# An antibody Fv against NADPH-dependent 7-cyano-7-deazaguanine reductase

Our target was NADPH-dependent 7-cyano-7-deazaguanine reductase from Planctomycetota.

Target sequence: MEKSKLSDSNHFRELLEVFENPSPTRNFTIQHHCPEFTSVCPKTGQPDYGTIIFTYVPDELCVELKSLKMYLQRFRNEGIFYEAVTNRIMDDFLAVVKPRQATVESRWTPRGGLNSNIIVQYPDVPLG

Starting Fv: VH: QVQLVQSGAEVKKPGASVKVSCKASGYTFTMYYLHWVRQAPGQGLEWMGRIFPNSGRTKYAPRLQDRVTMTRDTSTSTVYMELSSLRSEDTAVYYCARLDTVKPNYWGQGTTVTVSS VL: DVVMTQSPLSLPVTLGQPASISCKSSQSLIKYGRFNLLNWFQQRPGQSPRRLIYEGSNRDSGVPDRFSGSGSGTDFTLKISRVEAEDVGVYYCMQDLQLPYTFGQGTRLEIK

Predicted structure:
Amino acid sequence: MEKSKLSDSNHFRELLEVFENPSPTRNFTIQHHCPEFTSVCPKTGQPDYGTIIFTYVPDELCVELKSLKMYLQRFRNEGIFYEAVTNRIMDDFLAVVKPRQATVESRWTPRGGLNSNIIVQYPDVPLG
Amino acid sequence: QVQLVQSGAEVKKPGASVKVSCKASGYTFTMYYLHWVRQAPGQGLEWMGRIFPNSGRTKYAPRLQDRVTMTRDTSTSTVYMELSSLRSEDTAVYYCARLDTVKPNYWGQGTTVTVSS
Amino acid sequence: DVVMTQSPLSLPVTLGQPASISCKSSQSLIKYGRFNLLNWFQQRPGQSPRRLIYEGSNRDSGVPDRFSGSGSGTDFTLKISRVEAEDVGVYYCMQDLQLPYTFGQGTRLEIK
């Protein structure tokens, strides 16, 4: 198996398409709710179900929605923890869309009476 | 298969203008920046500017912004670069390119522009 | 403007031996605290440039694995593990962190 297919930076981000921000002199917020997300639990091999929420202020580019749907669907067979997939999605989004600021949040269906919510932000929350 | 096909070589006198075309195929023309990069004989590469074909919005290298104009025709999927007030120093091969920070890059074949008296 | 400085400018190499090219930028190329916006291009004689490496270390599709990129911030290296005859040409680093995009001076690789 090629090493590049196992890296944290996988080729799925090549699926993301963009279009030019129509109003670049105004800061406005775009939010996309993507409720049909699924990946595979690396511990159990069972599907995990969730919602991915993108919130961002575009700079020059906005994400194209059909491509976003296709991008997210590629994770359906990916064995990856909630924390890892949410961070990977943020990294891919930043690399392609290049927003002024962004948040990627994942909300997962309950397991064992627990709900999980992972939130990744740019700029990072300051520590200290 | 993404292709960028440029117009043919040009010979110009100082003070004239040149307009080079770049026809794109094999992808959604309006969704990617097209860039122009030139290379004087025996020299390195110089970025000249870019255009976003959907809006026609441009950004130019500051050294050239007084003399360069980039336009597009979305009906023919073609970008144009016009350089005015030509000098002998503008003798170069001019490339159009689809440059992206993470997605594949594609380059035209280059257009030789010669400026001589 | 971000200044990109390459060394060496001329690199004669024996076939089958390794080659190494350095590129230094006048400022850090890190965006979002994560991505080094540094590219390596190859230009074979008589051809258009071709990107080999993006984001400092990622090989483009179809680029042989003998090419590798490393480094971070301001200091970057392109390595060829075993030089082949087809590797003859000029190699350029380029930053795409900010406009105008800028290239190094180029490194001419030749077989001696």

Nothing was measured in an assay; every structure and every effect on binding was a model's prediction.

## CDR-L1 and the first two heavy-chain loops

We began with H:F52L and L:Y32I (H: and L: mark the binder's heavy and light chains, target residues have no prefix, and each chain is numbered sequentially). Adding these mutations was predicted to make binding far weaker. H:F52 had rested against F19 and E20, while L:Y32 had lain against L94, K98 and Y122 and hydrogen-bonded to the P99 backbone. With both rings gone, the binder could not be placed reliably, so the starting Fv remained the working design.

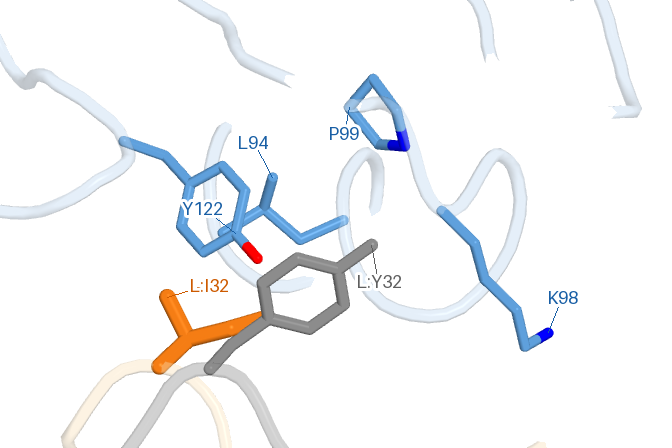
L:Y32I near L94, K98, P99 and Y122, with the old side chain gray, the new one orange and target residues blue. Each close-up shows one of several predicted models, with close polar atoms joined by dashes; the text goes by what most predictions agree on, which may be fewer bonds.

H:Y33F with L:F35Y was a predicted loss for binding. H:F33 settled against L61, which the tyrosine had only grazed. L:Y35 kept D91 and A95 and hydrogen-bonded to R13 and D92, but left L94. Nearby, L:Y32 lost its backbone bond and L:R34 came close to the like-charged R88. Those disturbances may have outweighed the new bonds.

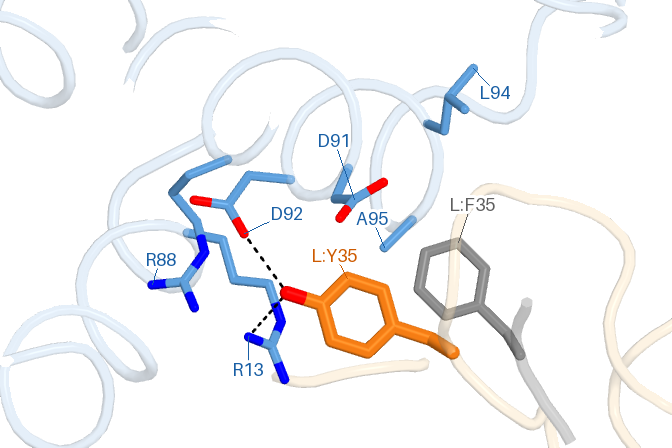
L:F35Y among target residues R13, R88, D91, D92, L94 and A95.

The variant carrying H:M31V and L:Y32E was expected to associate far less readily than the working design, and no dependable complex emerged. H:M31 had merely brushed V18 and E64, so suspicion fell on trading the well-seated L:Y32 ring for a charge beside L94, though the pairing left that unproven.

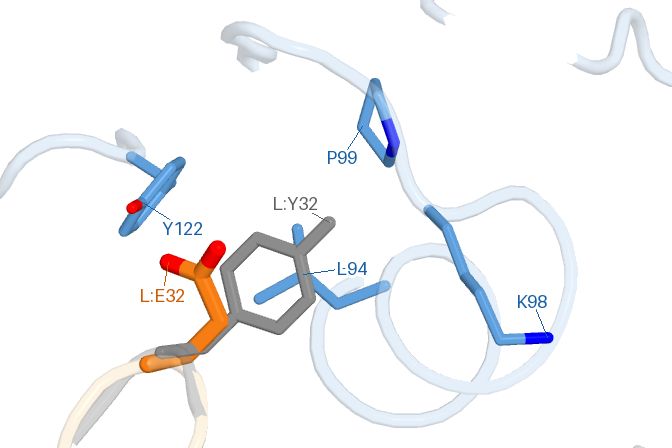
L:Y32E, laid onto the earlier design's pose, beside target residues L94, K98, P99 and Y122.

Introducing H:R50P, H:R57Q and L:Y54F made modelled binding far weaker, with no trustworthy placement. The CDR-H2 arginines had formed salt bridges, H:R50 with E60 and H:R57 with E20, whereas the framework residue L:Y54 had no steady partner. Removing positive charges opposite these acids probably hurt, and proline may also have distorted the backbone.

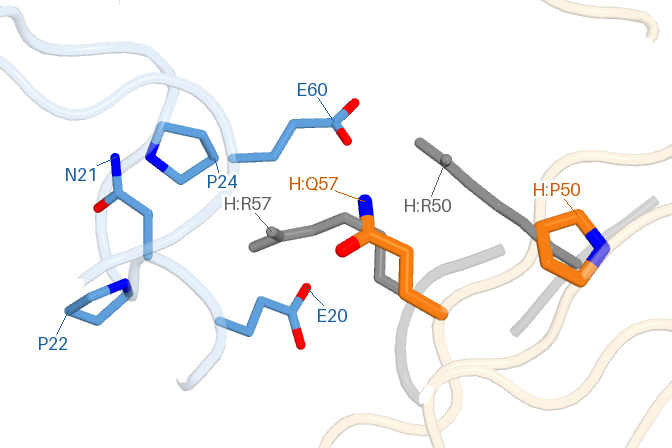
H:R57Q and H:R50P with target residues E20, N21, P22, P24 and E60.

H:T101I with L:Y32F was a large computed loss. In CDR-H3, H:T101 had leaned on K98 and hydrogen-bonded to it. Notice that each mutation removed a hydroxyl from a hydrogen-bonding residue. That was a plausible cause, but the complex was too uncertain to show any new contacts.

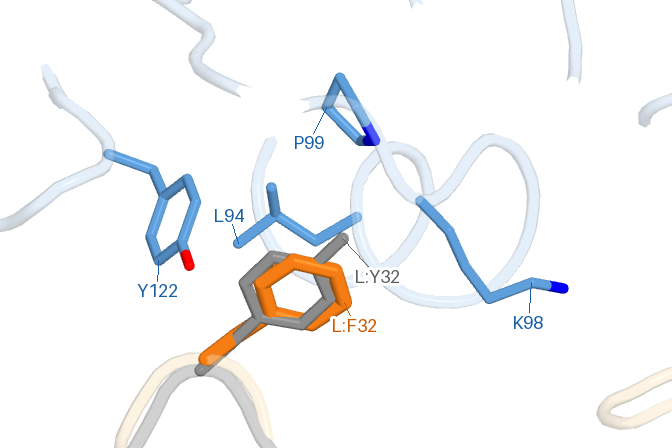
L:Y32F with target residues L94, K98, P99 and Y122.

With H:F52Y and H:R57L, the binder was predicted to associate less readily. H:Y52 preserved the ring's contacts with F19 and E20 and added a hydrogen bond to the E20 backbone. H:L57, however, gave up P24 and the salt bridge to E20, which likely cost more than the hydroxyl returned.

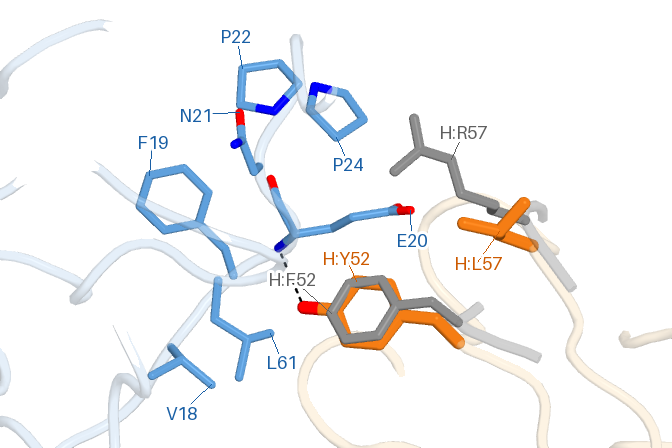
H:F52Y and H:R57L near target residues F19, E20, P24 and L61.

## Around K98 and CDR-H3

Adding H:F52L and L:K31E was predicted to make binding tighter. L:K31 had hovered near K98, one positive charge beside another, and glutamate turned that encounter into a salt bridge. H:L52 kept E20 but lost F19. Around it, H:Y33 gained a hydrogen bond to E60, and H:N54 and the H:S55 backbone bonded to E20, although H:R57 no longer lay snugly against that residue.

The charge reversal was the most natural explanation, but it was not tested alone. Since leucine was tolerated here, L:Y32I also became the likelier culprit in our first variant. Both H:F52L and L:K31E entered the working design.

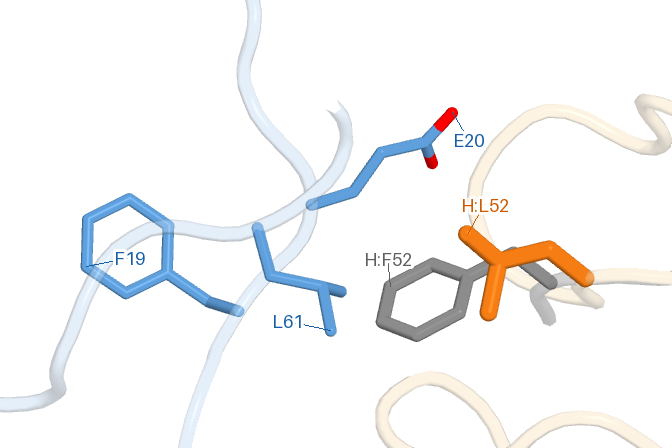
H:F52L with target residues F19, E20 and L61.

H:V102I with L:L37M was a predicted gain, and both were carried forward. In CDR-H3, valine had rested only against R13, while isoleucine also reached A95 and V96. The extra carbon seemed to suit this nonpolar patch of helix. L:M37 just skimmed K98, as the leucine had, so its contacts revealed no contribution.

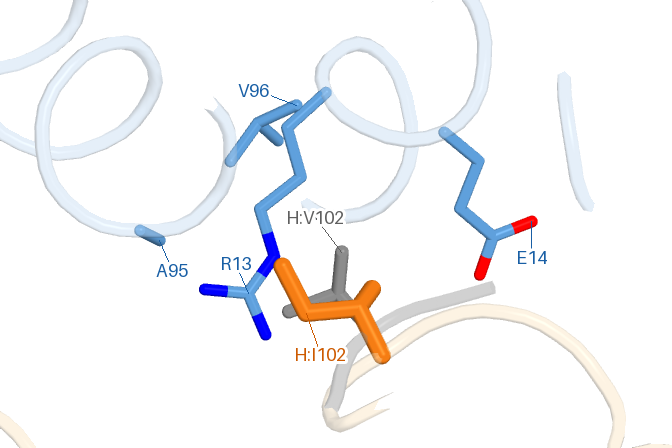
H:V102I with target residues R13, E14, A95 and V96.

The variant combining H:Y32N, H:N54L and H:I102E was expected to associate far less readily, and it could not be positioned with confidence. H:Y32 had hydrogen-bonded to E17, H:N54 had done so to E20, and H:I102 had covered R13, A95 and V96. Disrupting those bonds or putting a charge against the nonpolar patch could each have been responsible. The working design stood.

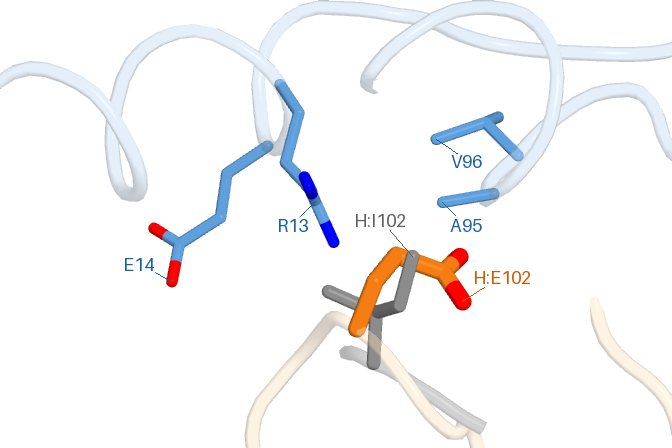
H:I102E with target residues R13, E14, A95 and V96.

## The heavy chain opposite E20 and E60

Putting in H:L52F and H:N54S left predicted binding about the same, so neither was kept. The restored ring touched L61 as well as E20, serine took over asparagine's hydrogen bond to E20, and H:M31 met E64. Against that, the H:S55 backbone lost its bond to E20. Perhaps these small changes cancelled.

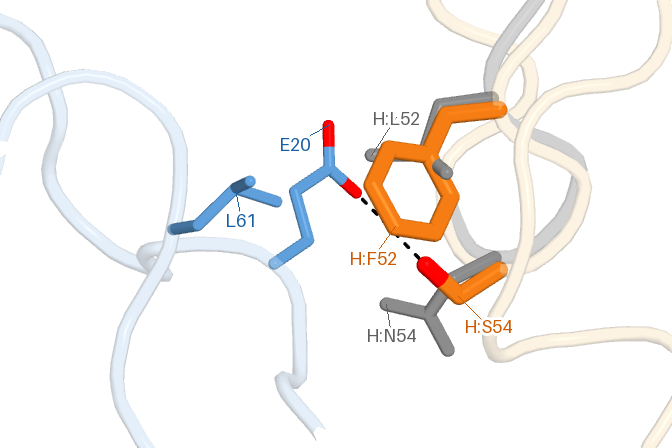
H:L52F and H:N54S with target residues E20 and L61.

Together, H:Y33Q, H:L52F and L:G33D were a computed gain, and all three joined the working design. H:Q33 gave up tyrosine's hydrogen bond to E60, and H:N54 lost its bond to E20. But H:F52 now spread across E20, E60 and L61, where leucine had met only E20. L:D33 lightly touched Y122, whereas glycine had had no steady partner.

Phenylalanine had brought no clear benefit in the previous variant, so its surroundings may have mattered. Possibly, removing the neighbouring tyrosine gave the ring room, though no single mutation could take the credit.

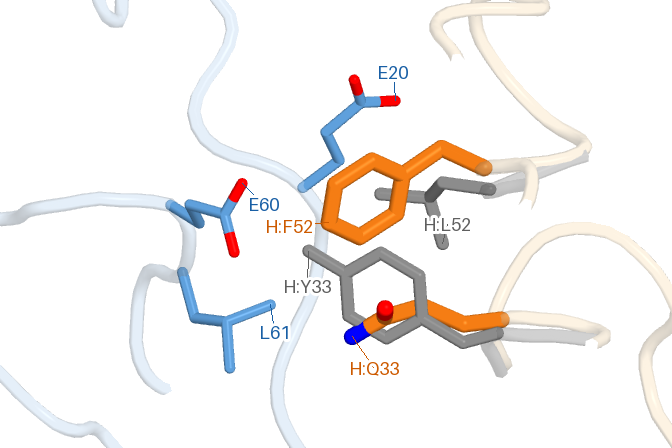
H:L52F and H:Y33Q with target residues E20, E60 and L61.

## The binder opposite R13 and K98

Adding H:I102V and L:E31R was predicted to weaken binding, and the pair was dropped. L:R31 replaced the salt bridge to K98 with a close approach of like charges. H:T101 hydrogen-bonded to K98 and the A95 backbone but lost its close fit against K98. Valine this time retained R13, A95 and V96, which pointed toward charge as the problem and cautioned against crediting isoleucine alone for reaching that patch.

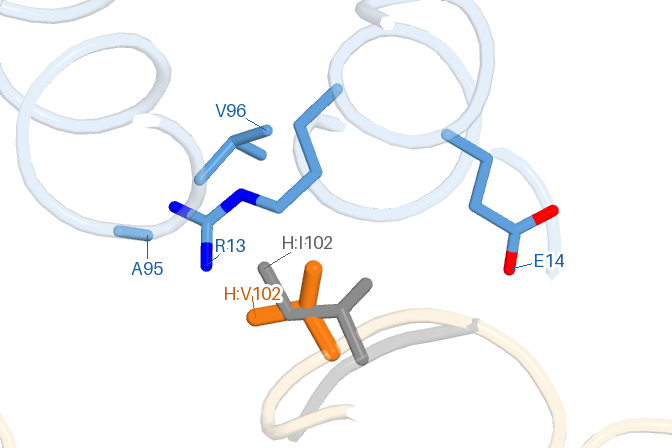
H:I102V with target residues R13, E14, A95 and V96.

L:Y54E with L:N58E was a modelled loss and was not kept. L:Y54 had brushed R13 and E14, and its replacement found no steady partner. In CDR-L2, L:N58 had grazed N10 and R13, while glutamate grazed only N10. Neither acid formed a salt bridge with R13, and H:I102 gained contact with E14. Such marginal changes did not really explain the result.

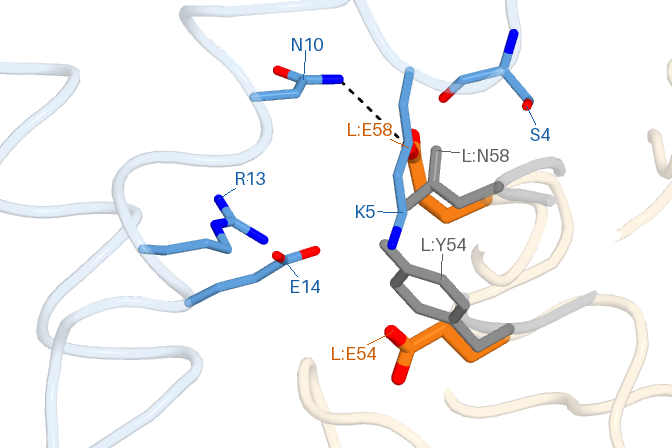
L:N58E and L:Y54E with target residues S4, K5, N10, R13 and E14.

The variant with L:E31D, L:D33E and L:Y54E was predicted to associate far less readily than the working design. L:D31 kept the negative charge but lost the salt bridge to K98, presumably because it was too short. L:E33 lost the light touch on Y122, and L:E54 again found no partner. Elsewhere, H:T101 slipped from K98, L:Y32 met P99, and CDR-H3 rearranged its contacts with E14. The broken bridge was a likely contributor, though L:Y54E had now appeared in two unfavourable variants.

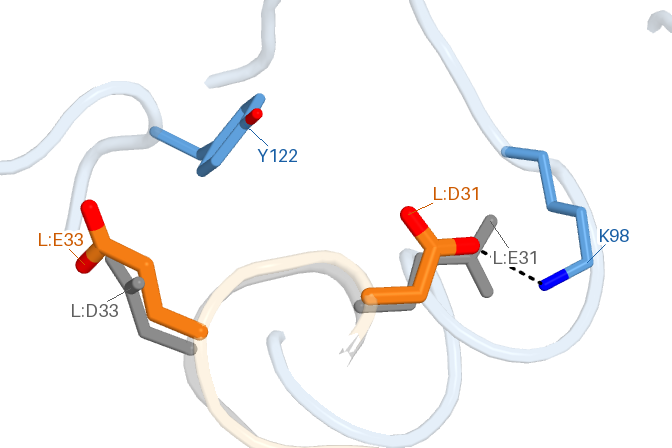
L:D33E and L:E31D with target residues K98 and Y122.

## The whole interface

The best design overall carried H:Y33Q, H:V102I, L:K31E, L:G33D and L:L37M, with H:F52 back as it began. It was predicted to bind far better than the starting Fv, and its interface was modelled with confidence.

Final sequence: VH: QVQLVQSGAEVKKPGASVKVSCKASGYTFTMYQLHWVRQAPGQGLEWMGRIFPNSGRTKYAPRLQDRVTMTRDTSTSTVYMELSSLRSEDTAVYYCARLDTIKPNYWGQGTTVTVSS VL: DVVMTQSPLSLPVTLGQPASISCKSSQSLIEYDRFNMLNWFQQRPGQSPRRLIYEGSNRDSGVPDRFSGSGSGTDFTLKISRVEAEDVGVYYCMQDLQLPYTFGQGTRLEIK

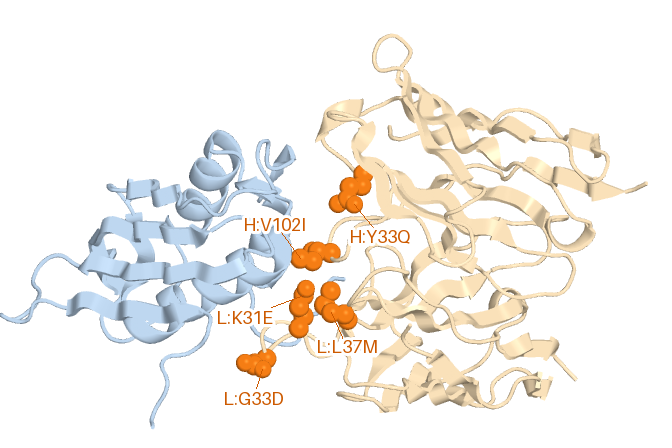
The final complex, with the target pale blue, the binder pale orange and side chains that differ from the start as orange spheres.

So what did this target want? The predictions favoured matched charges: arginines at H:50, H:57 and L:34 facing E60, E20 and D91, lysine at H:103 facing E17, and glutamates at L:31 and L:55 facing K98 and R13. They also favoured close-fitting rings, with H:F52 across E20, E60 and L61, L:F35 against D91, L94 and A95, and L:Y32 among L94, K98 and Y122, where it bonded to the target's backbone. A branched hydrophobic residue at H:102 covered R13, A95 and V96, while H:Y32 and H:S55 supplied hydrogen bonds to E17 and E20.

The predictions argued against a positive charge or a shorter acid at L:31, glutamate at H:102 or L:54, a hydroxyl on L:F35, and removal of the CDR-H2 arginines. Because mutations always came in groups, each warning remained an inference. The most consistent was to keep L:Y32, since every variant that replaced it was predicted to bind far worse.